Interviewer: The target is cytochrome c from Bacteroidota: MTRNTCIFLLTSLFMMAGVAESCKETPYTQGKILYENFCENCHMRDGSGLEGLIPPLAGADFLKHNPEKIPCIIRKGLNEPIVVNGQTYDQEMSAVPNLSDFEITNVINYINSAWGNDYGYVKLEDVRRALEACPLYE

The starting minibinder is: NELERNKQNAINYLLVKFEKAKKEGKPLFPSSEAFYKFFKKYAKKYGFTKEEQDEIIKAHKESIQ

In silico complex, binder last:
């Protein structure tokens, strides 16, 4: 068995039925695709942003210390200043439209583990809880 | 080619933002000094070609006219 087929094997192993019991499913593949389609154009493929204009996601203290804020920033955008790695960023970030709670969870988990990041795994239920607490105005 | 993709994303972002700044009359950078400090950093980091540098500088200048 190759490492790539371990996640989605259609054949049963000797002692196990089904595809996923022995293989670790990673949300990072789907999260990476979402990042490339919706985030990379601004935050860059390597998550570096543009210093002074677009905050980094790679090595970003704001993301590490504020995981509960990230789902709302993705869903609603950000139009107030934040500080990332000691530098103020005040450019508006538009909401990322039409991402489901599940898709937001996947892209966050990609970001949290990409480029040497170690911000931790977020659960779908935690993302949903954060999204329910977003400000109610438009 | 990660470096080349990041370069193209950065150039595209800047050109779009300079065009928006020109249309709205709201400069992207607080001064030309701030722009050229930023520009020198990223031209070195991404290895902007002469043509790419000229395009970015032209967009900046047009956005503040």
């Amino acid at each position: 068995m190759t490492r790539n087929t371990c996640i989605f094997l259609l054949t049963s192993l000797f002692m196990m039925a089904g595809v996923a019991e022995s293989c670790k499913e990673t949300p990072y593949t789907q999260g990476k695709i979402l990042y490339e389609n919706f985030c990379e154009n601004c935050h860059m493929r390597d998550g570096s942003g543009l210093e002074g204009l677009i905050p980094p996601l790679a090595g970003a203290d704001f993301l590490k210390h504020n995981p509960e804020k990230i789902p709302c920033i993705i869903r609603k955008g950000l139009n107030e200043p934040i500080v990332v790695n000691g530098q103020t960023y005040d450019q508006e970030m538009s909401a990322v439209p039409n991402l489901s709670d599940f898709e937001i969870t996947n892209v966050i988990n990609y970001i949290n583990s990409a480029w040497g990041n170690d911000y931790g795994y977020v659960k779908l239920e935690d993302v949903r809880r954060a999204l329910e607490a977003c400000p109610l105005y438009e | 080619n990660e470096l080349e993709r990041n370069k193209q994303n950065a150039i595209n972002y800047l050109l779009v933002k300079f065009e928006k700044a020109k249309k709205e009359g709201k400069p992207l950078f607080p001064s030309s000094e701030a722009f050229y400090k930023f520009f020198k950093k990223y031209a070195k980091k991404y290895g902007f070609t002469k043509e790419e540098q000229d395009e970015i500088i032209k967009a900046h200048k047009e956005s503040i006219q």

Designer: All structures and binding effects here are computed, not measured.

Interviewer: Which direction does binding move with arginine in place of the binder's Ala10 and glutamate in place of its Tyr13?

Designer: Sharply downward, by prediction. Both original residues rest on target Leu50, and Tyr13 also meets target Leu53 and Ile54. No reliable pose emerges, probably because two charges suit that greasy patch poorly.

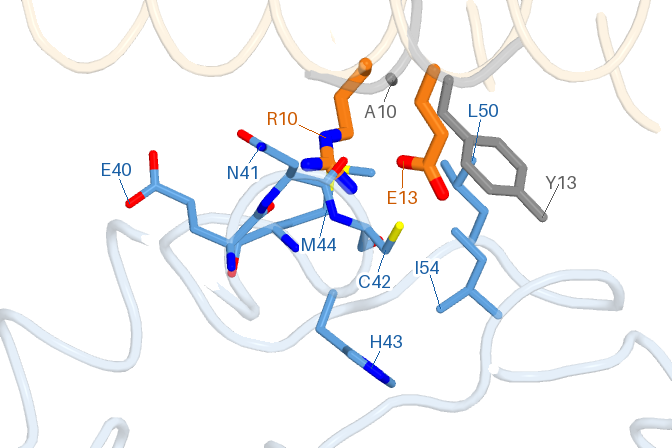
Arg10 and Glu13 overlaid on the earlier pose near target Leu50 and Ile54, with old side chains gray, new ones orange and target residues blue. The close-ups each come from a single predicted structure, whose polar contacts are dashed; the discussion ignores those that don't recur across predictions.

Interviewer: Should I expect glutamate in place of Asn6, with phenylalanine in place of Tyr42, to boost binding?

Designer: No, expect a steep decline. Asn6 and Tyr42 hydrogen-bond to the target backbone at Arg45 and Glu51, respectively. The variant's placement is uncertain, but neither new side chain can donate a hydrogen bond, which may explain the loss.

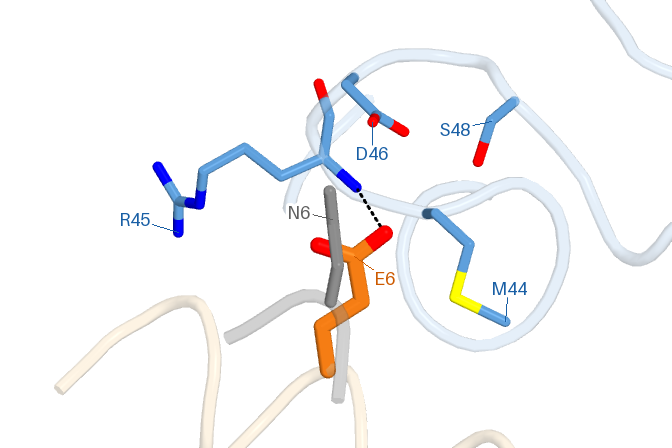
Glutamate in place of Asn6, beside target Met44, Arg45 and Asp46.

Interviewer: True or false: compared with the incumbent, glutamate in place of Tyr13 plus leucine in place of Lys41 changes binding very little.

Designer: False; predicted binding deteriorates badly, leaving no trustworthy pose. Glutamate again brings charge to a hydrophobic patch, while leucine cannot keep Lys41's salt bridge to target Glu51. Either could be responsible.

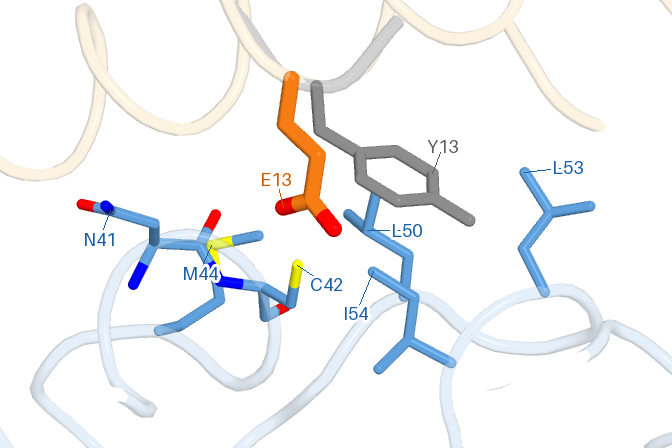
Glutamate in place of Tyr13, overlaid near target Leu50, Leu53 and Ile54.

Interviewer: Where does binding go with isoleucine in place of Glu2 and glycine in place of Ala10?

Designer: Far downward in the model, with no dependable pose. Glu2 lies against target Arg45, and Ala10 against target Leu50. Glycine removes the contacting methyl group and may also loosen the binder's first helix.

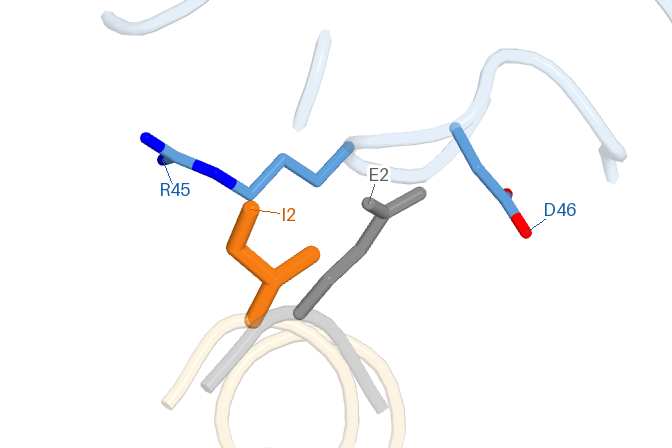
Isoleucine in place of Glu2, overlaid near target Arg45 and Asp46.

Interviewer: Should I expect a boost from tyrosine in place of Asn9?

Designer: Yes, a large one is predicted. Asn9 hydrogen-bonds to the backbone of target Glu40 and touches target Asn41 and Met44. Tyrosine keeps those two neighbors while both hydrogen-bonding to Glu40 and lying against it. Its ring probably covers more surface while still offering a polar tip. This becomes the incumbent.

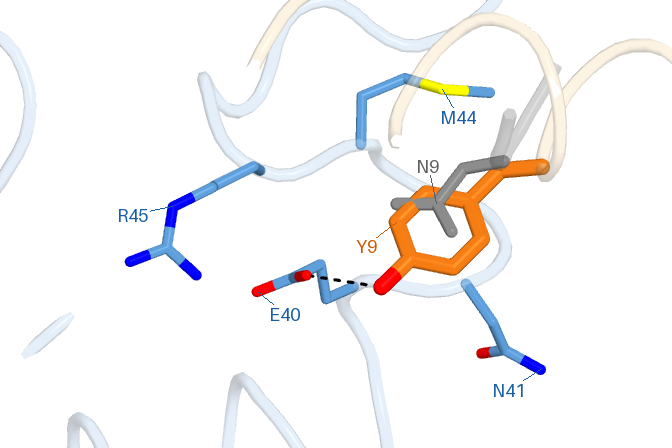
Tyrosine in place of Asn9, with target Glu40, Asn41 and Met44.

Interviewer: True or false: methionine in place of Tyr9 plus isoleucine in place of Leu28 makes little difference.

Designer: False; modelled binding deteriorates greatly. Methionine keeps tyrosine's packing partners but loses the hydrogen bond to target Glu40. In the binder's loop, Leu28 sits against target Leu53, which isoleucine only grazes. Both losses may count.

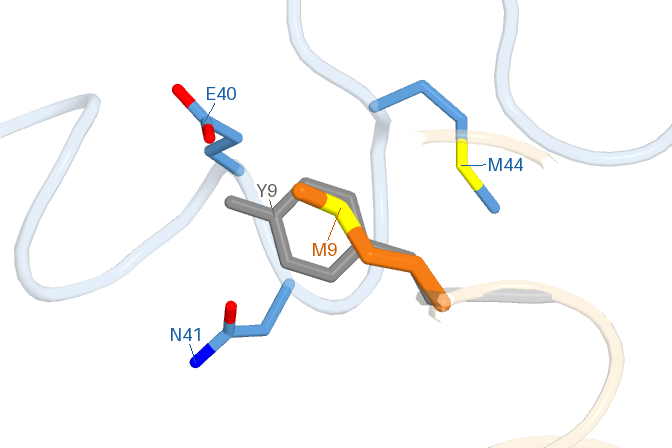
Methionine in place of Tyr9, with target Glu40, Asn41 and Met44.

Interviewer: Which way does binding move with glutamine in place of Glu2?

Designer: Downward, by prediction. Glutamine still touches target Arg45 and removes a like-charge pairing with target Asp46, so the contacts don't explain the decline.

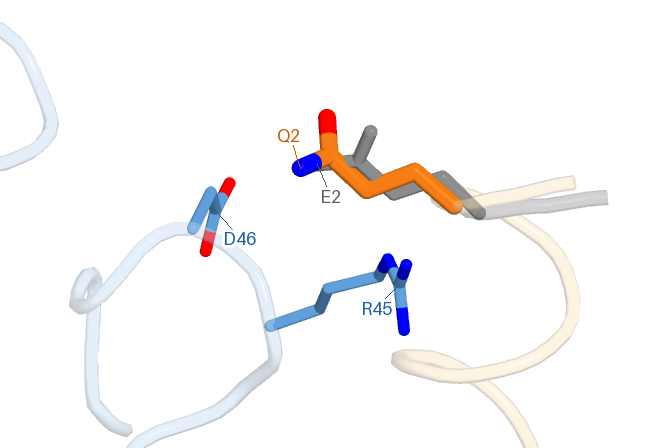
Glutamine in place of Glu2, beside target Arg45 and Asp46.

Interviewer: Should tyrosine in place of Phe29, with serine in place of Ala43, boost binding?

Designer: Yes, a boost is expected, and both edits carry forward. Either ring at position 29 meets target Leu53, and neither residue at 43 has a lasting target contact. The shifts occur elsewhere: binder Tyr13, Leu14 and Phe38 gain target Cys42, Leu50 and Glu51, respectively. Meanwhile, binder Ala10 eases off target Leu50, and Phe38 leaves target Leu50 and Leu53. The interface seems to resettle.

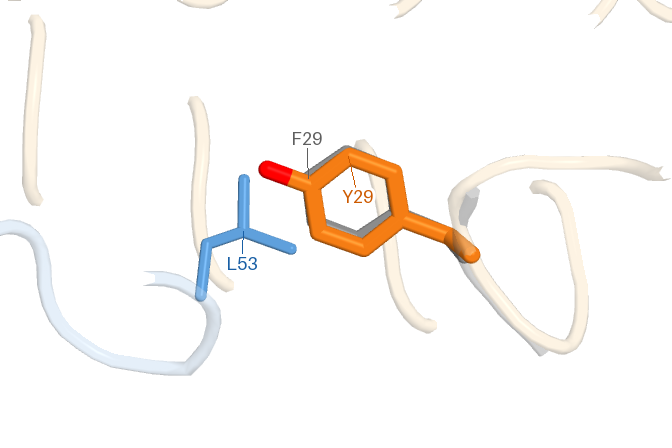
Tyrosine in place of Phe29, beside target Leu53.

Interviewer: True or false: methionine in place of Leu14 plus tyrosine in place of Leu28 leaves binding much the same.

Designer: False; computed binding falls steeply, without a credible pose. These binder leucines meet target Leu50 and Leu53, respectively. Perhaps a longer chain or bulky ring disrupts that leucine-against-leucine fit.

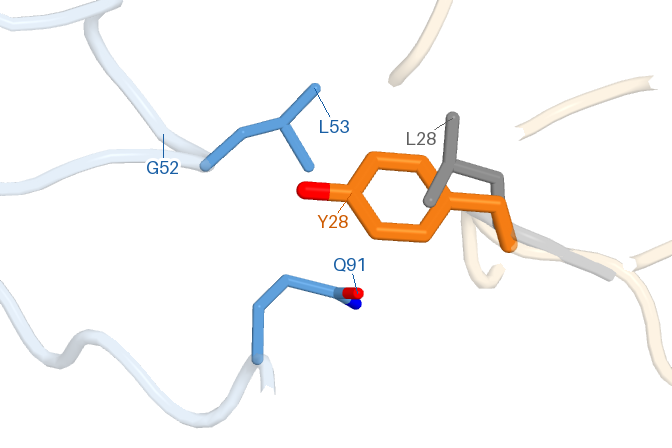
Tyrosine in place of Leu28, overlaid near target Gly52, Leu53 and Gln91.

Interviewer: Which direction does binding take with glutamate in place of Arg5 and glutamine in place of Tyr9?

Designer: Sharply downward in the model. Position 5 trades a salt bridge with target Glu40 for one with target Arg45. Glutamine still hydrogen-bonds to Glu40 but loses the ring's packing against target Glu40 and Asn41. Binder Asn6 and Tyr13 also lose target Met44 and Leu53, respectively. Polar pairings apparently cannot make up for the lost packing.

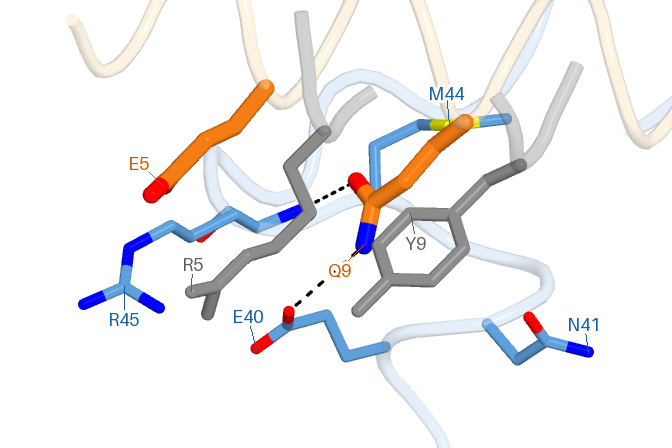
Gln9 and Glu5, with target Glu40, Asn41, Met44 and Arg45.

Interviewer: Should I expect a gain from phenylalanine in place of Tyr9 and methionine in place of Ala10?

Designer: No, expect a large decline, with the pose unresolved. Phenylalanine lacks the hydroxyl for bonding to target Glu40. Ala10 only brushes target Met44 and Leu50, yet there may be no room for methionine. This step cannot separate the two.

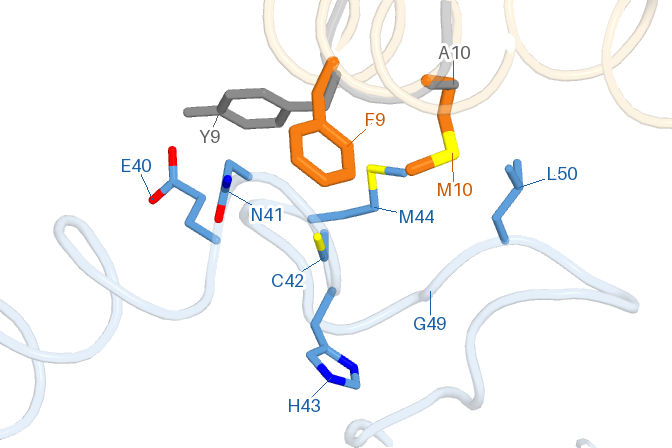
Phe9 and Met10, overlaid near target Glu40, Met44 and Leu50.

Interviewer: True or false: asparagine in place of Tyr9 plus glutamate in place of Lys61 changes little.

Designer: False; predicted binding deteriorates. Asparagine returns to its backbone hydrogen bond and gives up packing against target Glu40. Binder position 61 has no steady target contact either way, so the missing ring is the likelier cause.

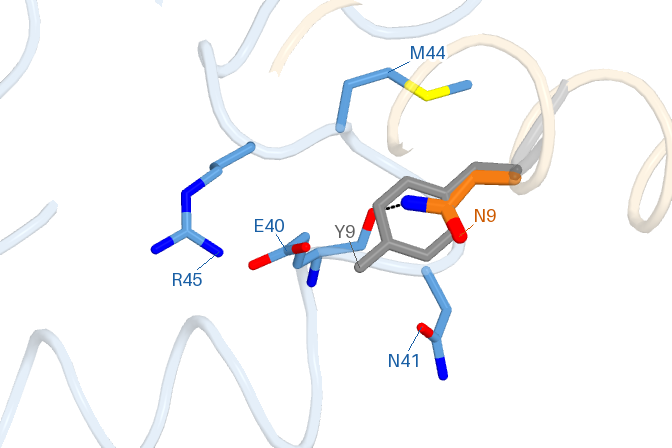
Asparagine in place of Tyr9, with target Glu40, Asn41 and Met44.

Interviewer: Where does binding move with phenylalanine in place of Tyr29?

Designer: Downward, as computed. The ring still meets target Leu53, but the earlier resettling reverses, including binder Leu14's contact with target Leu50. Since binder Ser43 stays, this step isolates a benefit from the tyrosine hydroxyl, possibly an indirect one.

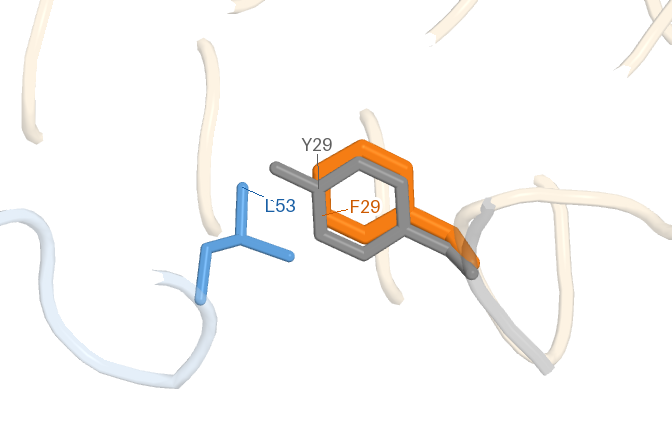
Phenylalanine in place of Tyr29, beside target Leu53.

Interviewer: Should I expect threonine in place of Arg5, with leucine in place of Tyr13, to boost binding?

Designer: Yes, a boost is predicted, making this the incumbent. Threonine stays against target Arg45, shedding both the like-charge pairing there and the salt bridge to target Glu40. Leucine keeps target Cys42 and Ile54 but leaves Leu50 and Leu53; binder Tyr29 also loses that Leu53 contact. Reduced repulsion or a neater fit might help, though the contacts don't settle it.

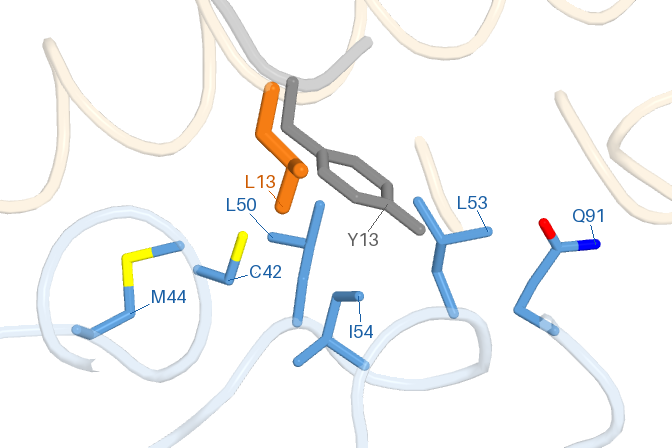
Leucine in place of Tyr13, with target Cys42, Leu50, Leu53 and Ile54.

Interviewer: True or false: asparagine in place of Tyr9 plus proline in place of Leu28 hardly affects binding.

Designer: False; modelled binding deteriorates severely. Of tyrosine's partners, asparagine retains only target Met44, and proline merely skims target Leu53 and Gln91. Binder Leu13 picks up target Leu50, apparently too little to compensate.

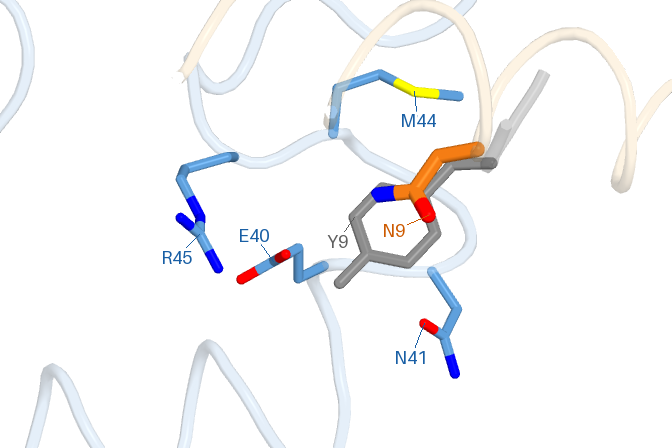
Asparagine in place of Tyr9, near target Glu40, Asn41 and Met44.

Interviewer: Which way does binding go with aspartate in place of Leu13 and isoleucine in place of Leu14?

Designer: Far downward, by prediction, and the binder sits differently. Position 13 leaves target Cys42 and Ile54 for Leu50 and Glu51, hydrogen-bonding to the latter's backbone. Position 14 keeps target Leu50. The charge plausibly cannot tolerate leucine's hydrophobic seat, though isoleucine may contribute.

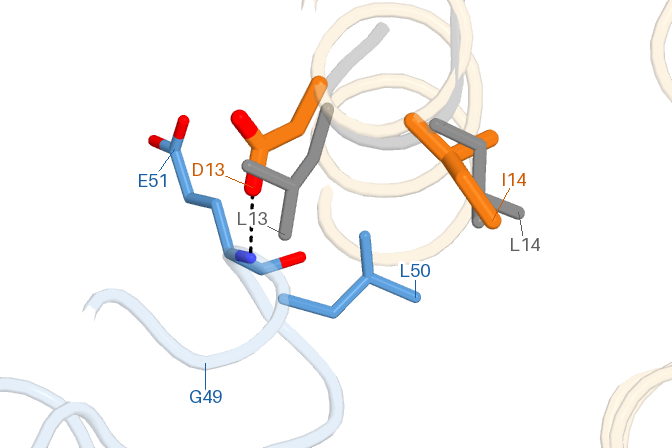
Asp13 and Ile14 near target Leu50 and Glu51, with the old binder overlaid on the new pose.

Interviewer: Should histidine in place of Leu28, with methionine in place of Tyr42, boost binding?

Designer: No, expect a steep decline, with no convincing pose. Histidine is a more polar partner for target Leu53. Binder Tyr42 rests on target Leu50 and Glu51 and hydrogen-bonds to the latter's backbone, a combination methionine probably cannot reproduce.

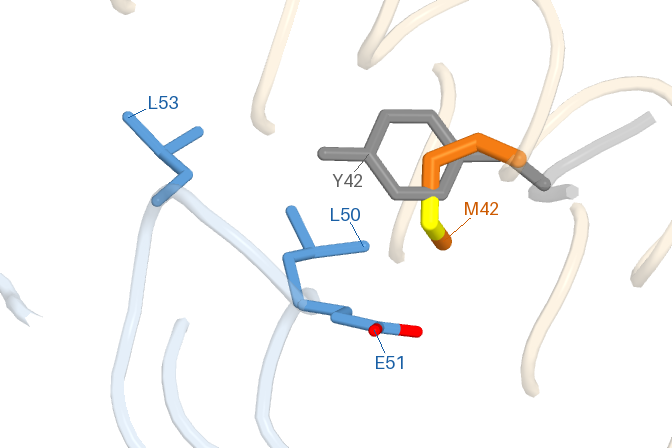
Methionine in place of Tyr42, with target Leu50, Glu51 and Leu53.

Interviewer: True or false: aspartate in place of Glu2 plus glutamate in place of Leu13 changes binding very little.

Designer: False; predicted binding deteriorates greatly, and the pose is uncertain. The shorter aspartate may reach target Arg45 less well, while glutamate puts charge where leucine meets target Cys42 and Ile54. Every acidic residue tried at position 13 fares badly, though always alongside another edit.

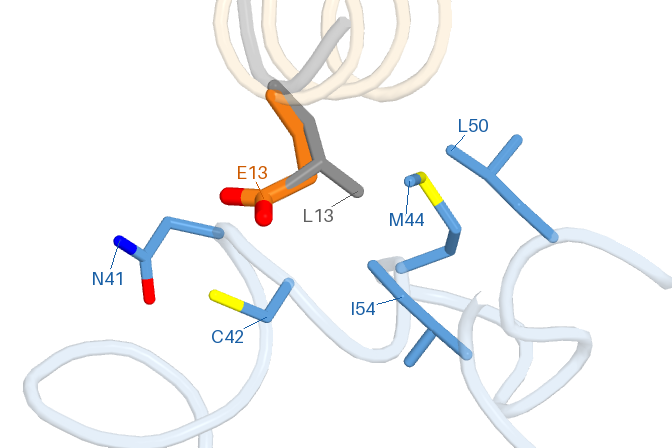
Glutamate in place of Leu13, with target Cys42, Leu50 and Ile54.

Interviewer: Which design comes out best overall?

Designer: The incumbent, predicted to bind far better than the start. It carries threonine in place of Arg5, tyrosine in place of Asn9, leucine in place of Tyr13, tyrosine in place of Phe29 and serine in place of Ala43: NELETNKQYAINLLLVKFEKAKKEGKPLYPSSEAFYKFFKKYSKKYGFTKEEQDEIIKAHKESIQ

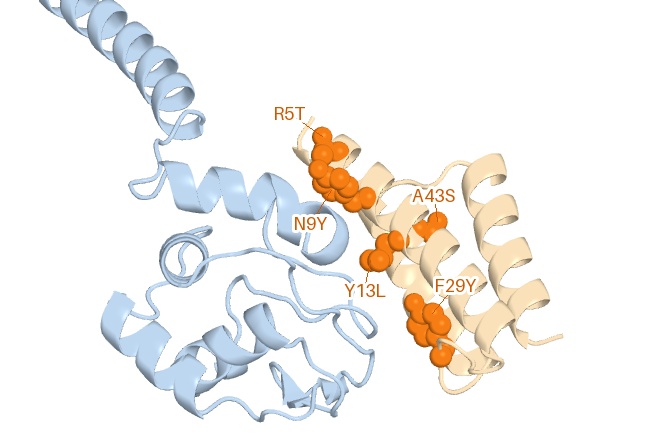
The final complex, with the target pale blue, the binder pale orange and side chains that differ from the start as orange spheres.

Interviewer: What does this target want from a binder?

Designer: The predictions most clearly favor tyrosine at binder position 9, covering target Glu40, Asn41 and Met44 and hydrogen-bonding to Glu40. Tyrosine at 29 also has support on its own, though it ends without a steady target contact.

From paired edits, they favor leucines at 13, 14 and 28 against the target's hydrophobic Cys42, Ile54, Leu50 and Leu53. Around that patch, they favor keeping binder Asn6 and Tyr42 for hydrogen bonds to the target backbone, and Lys41 opposite target Glu51. Beside target Arg45, neutral threonine is accommodated at binder position 5, and glutamate is preferred to glutamine at 2.

They argue against acidic residues at 13, losing the ring at 9, replacing Leu28, or exchanging the small Ala10 for glycine or something bulky.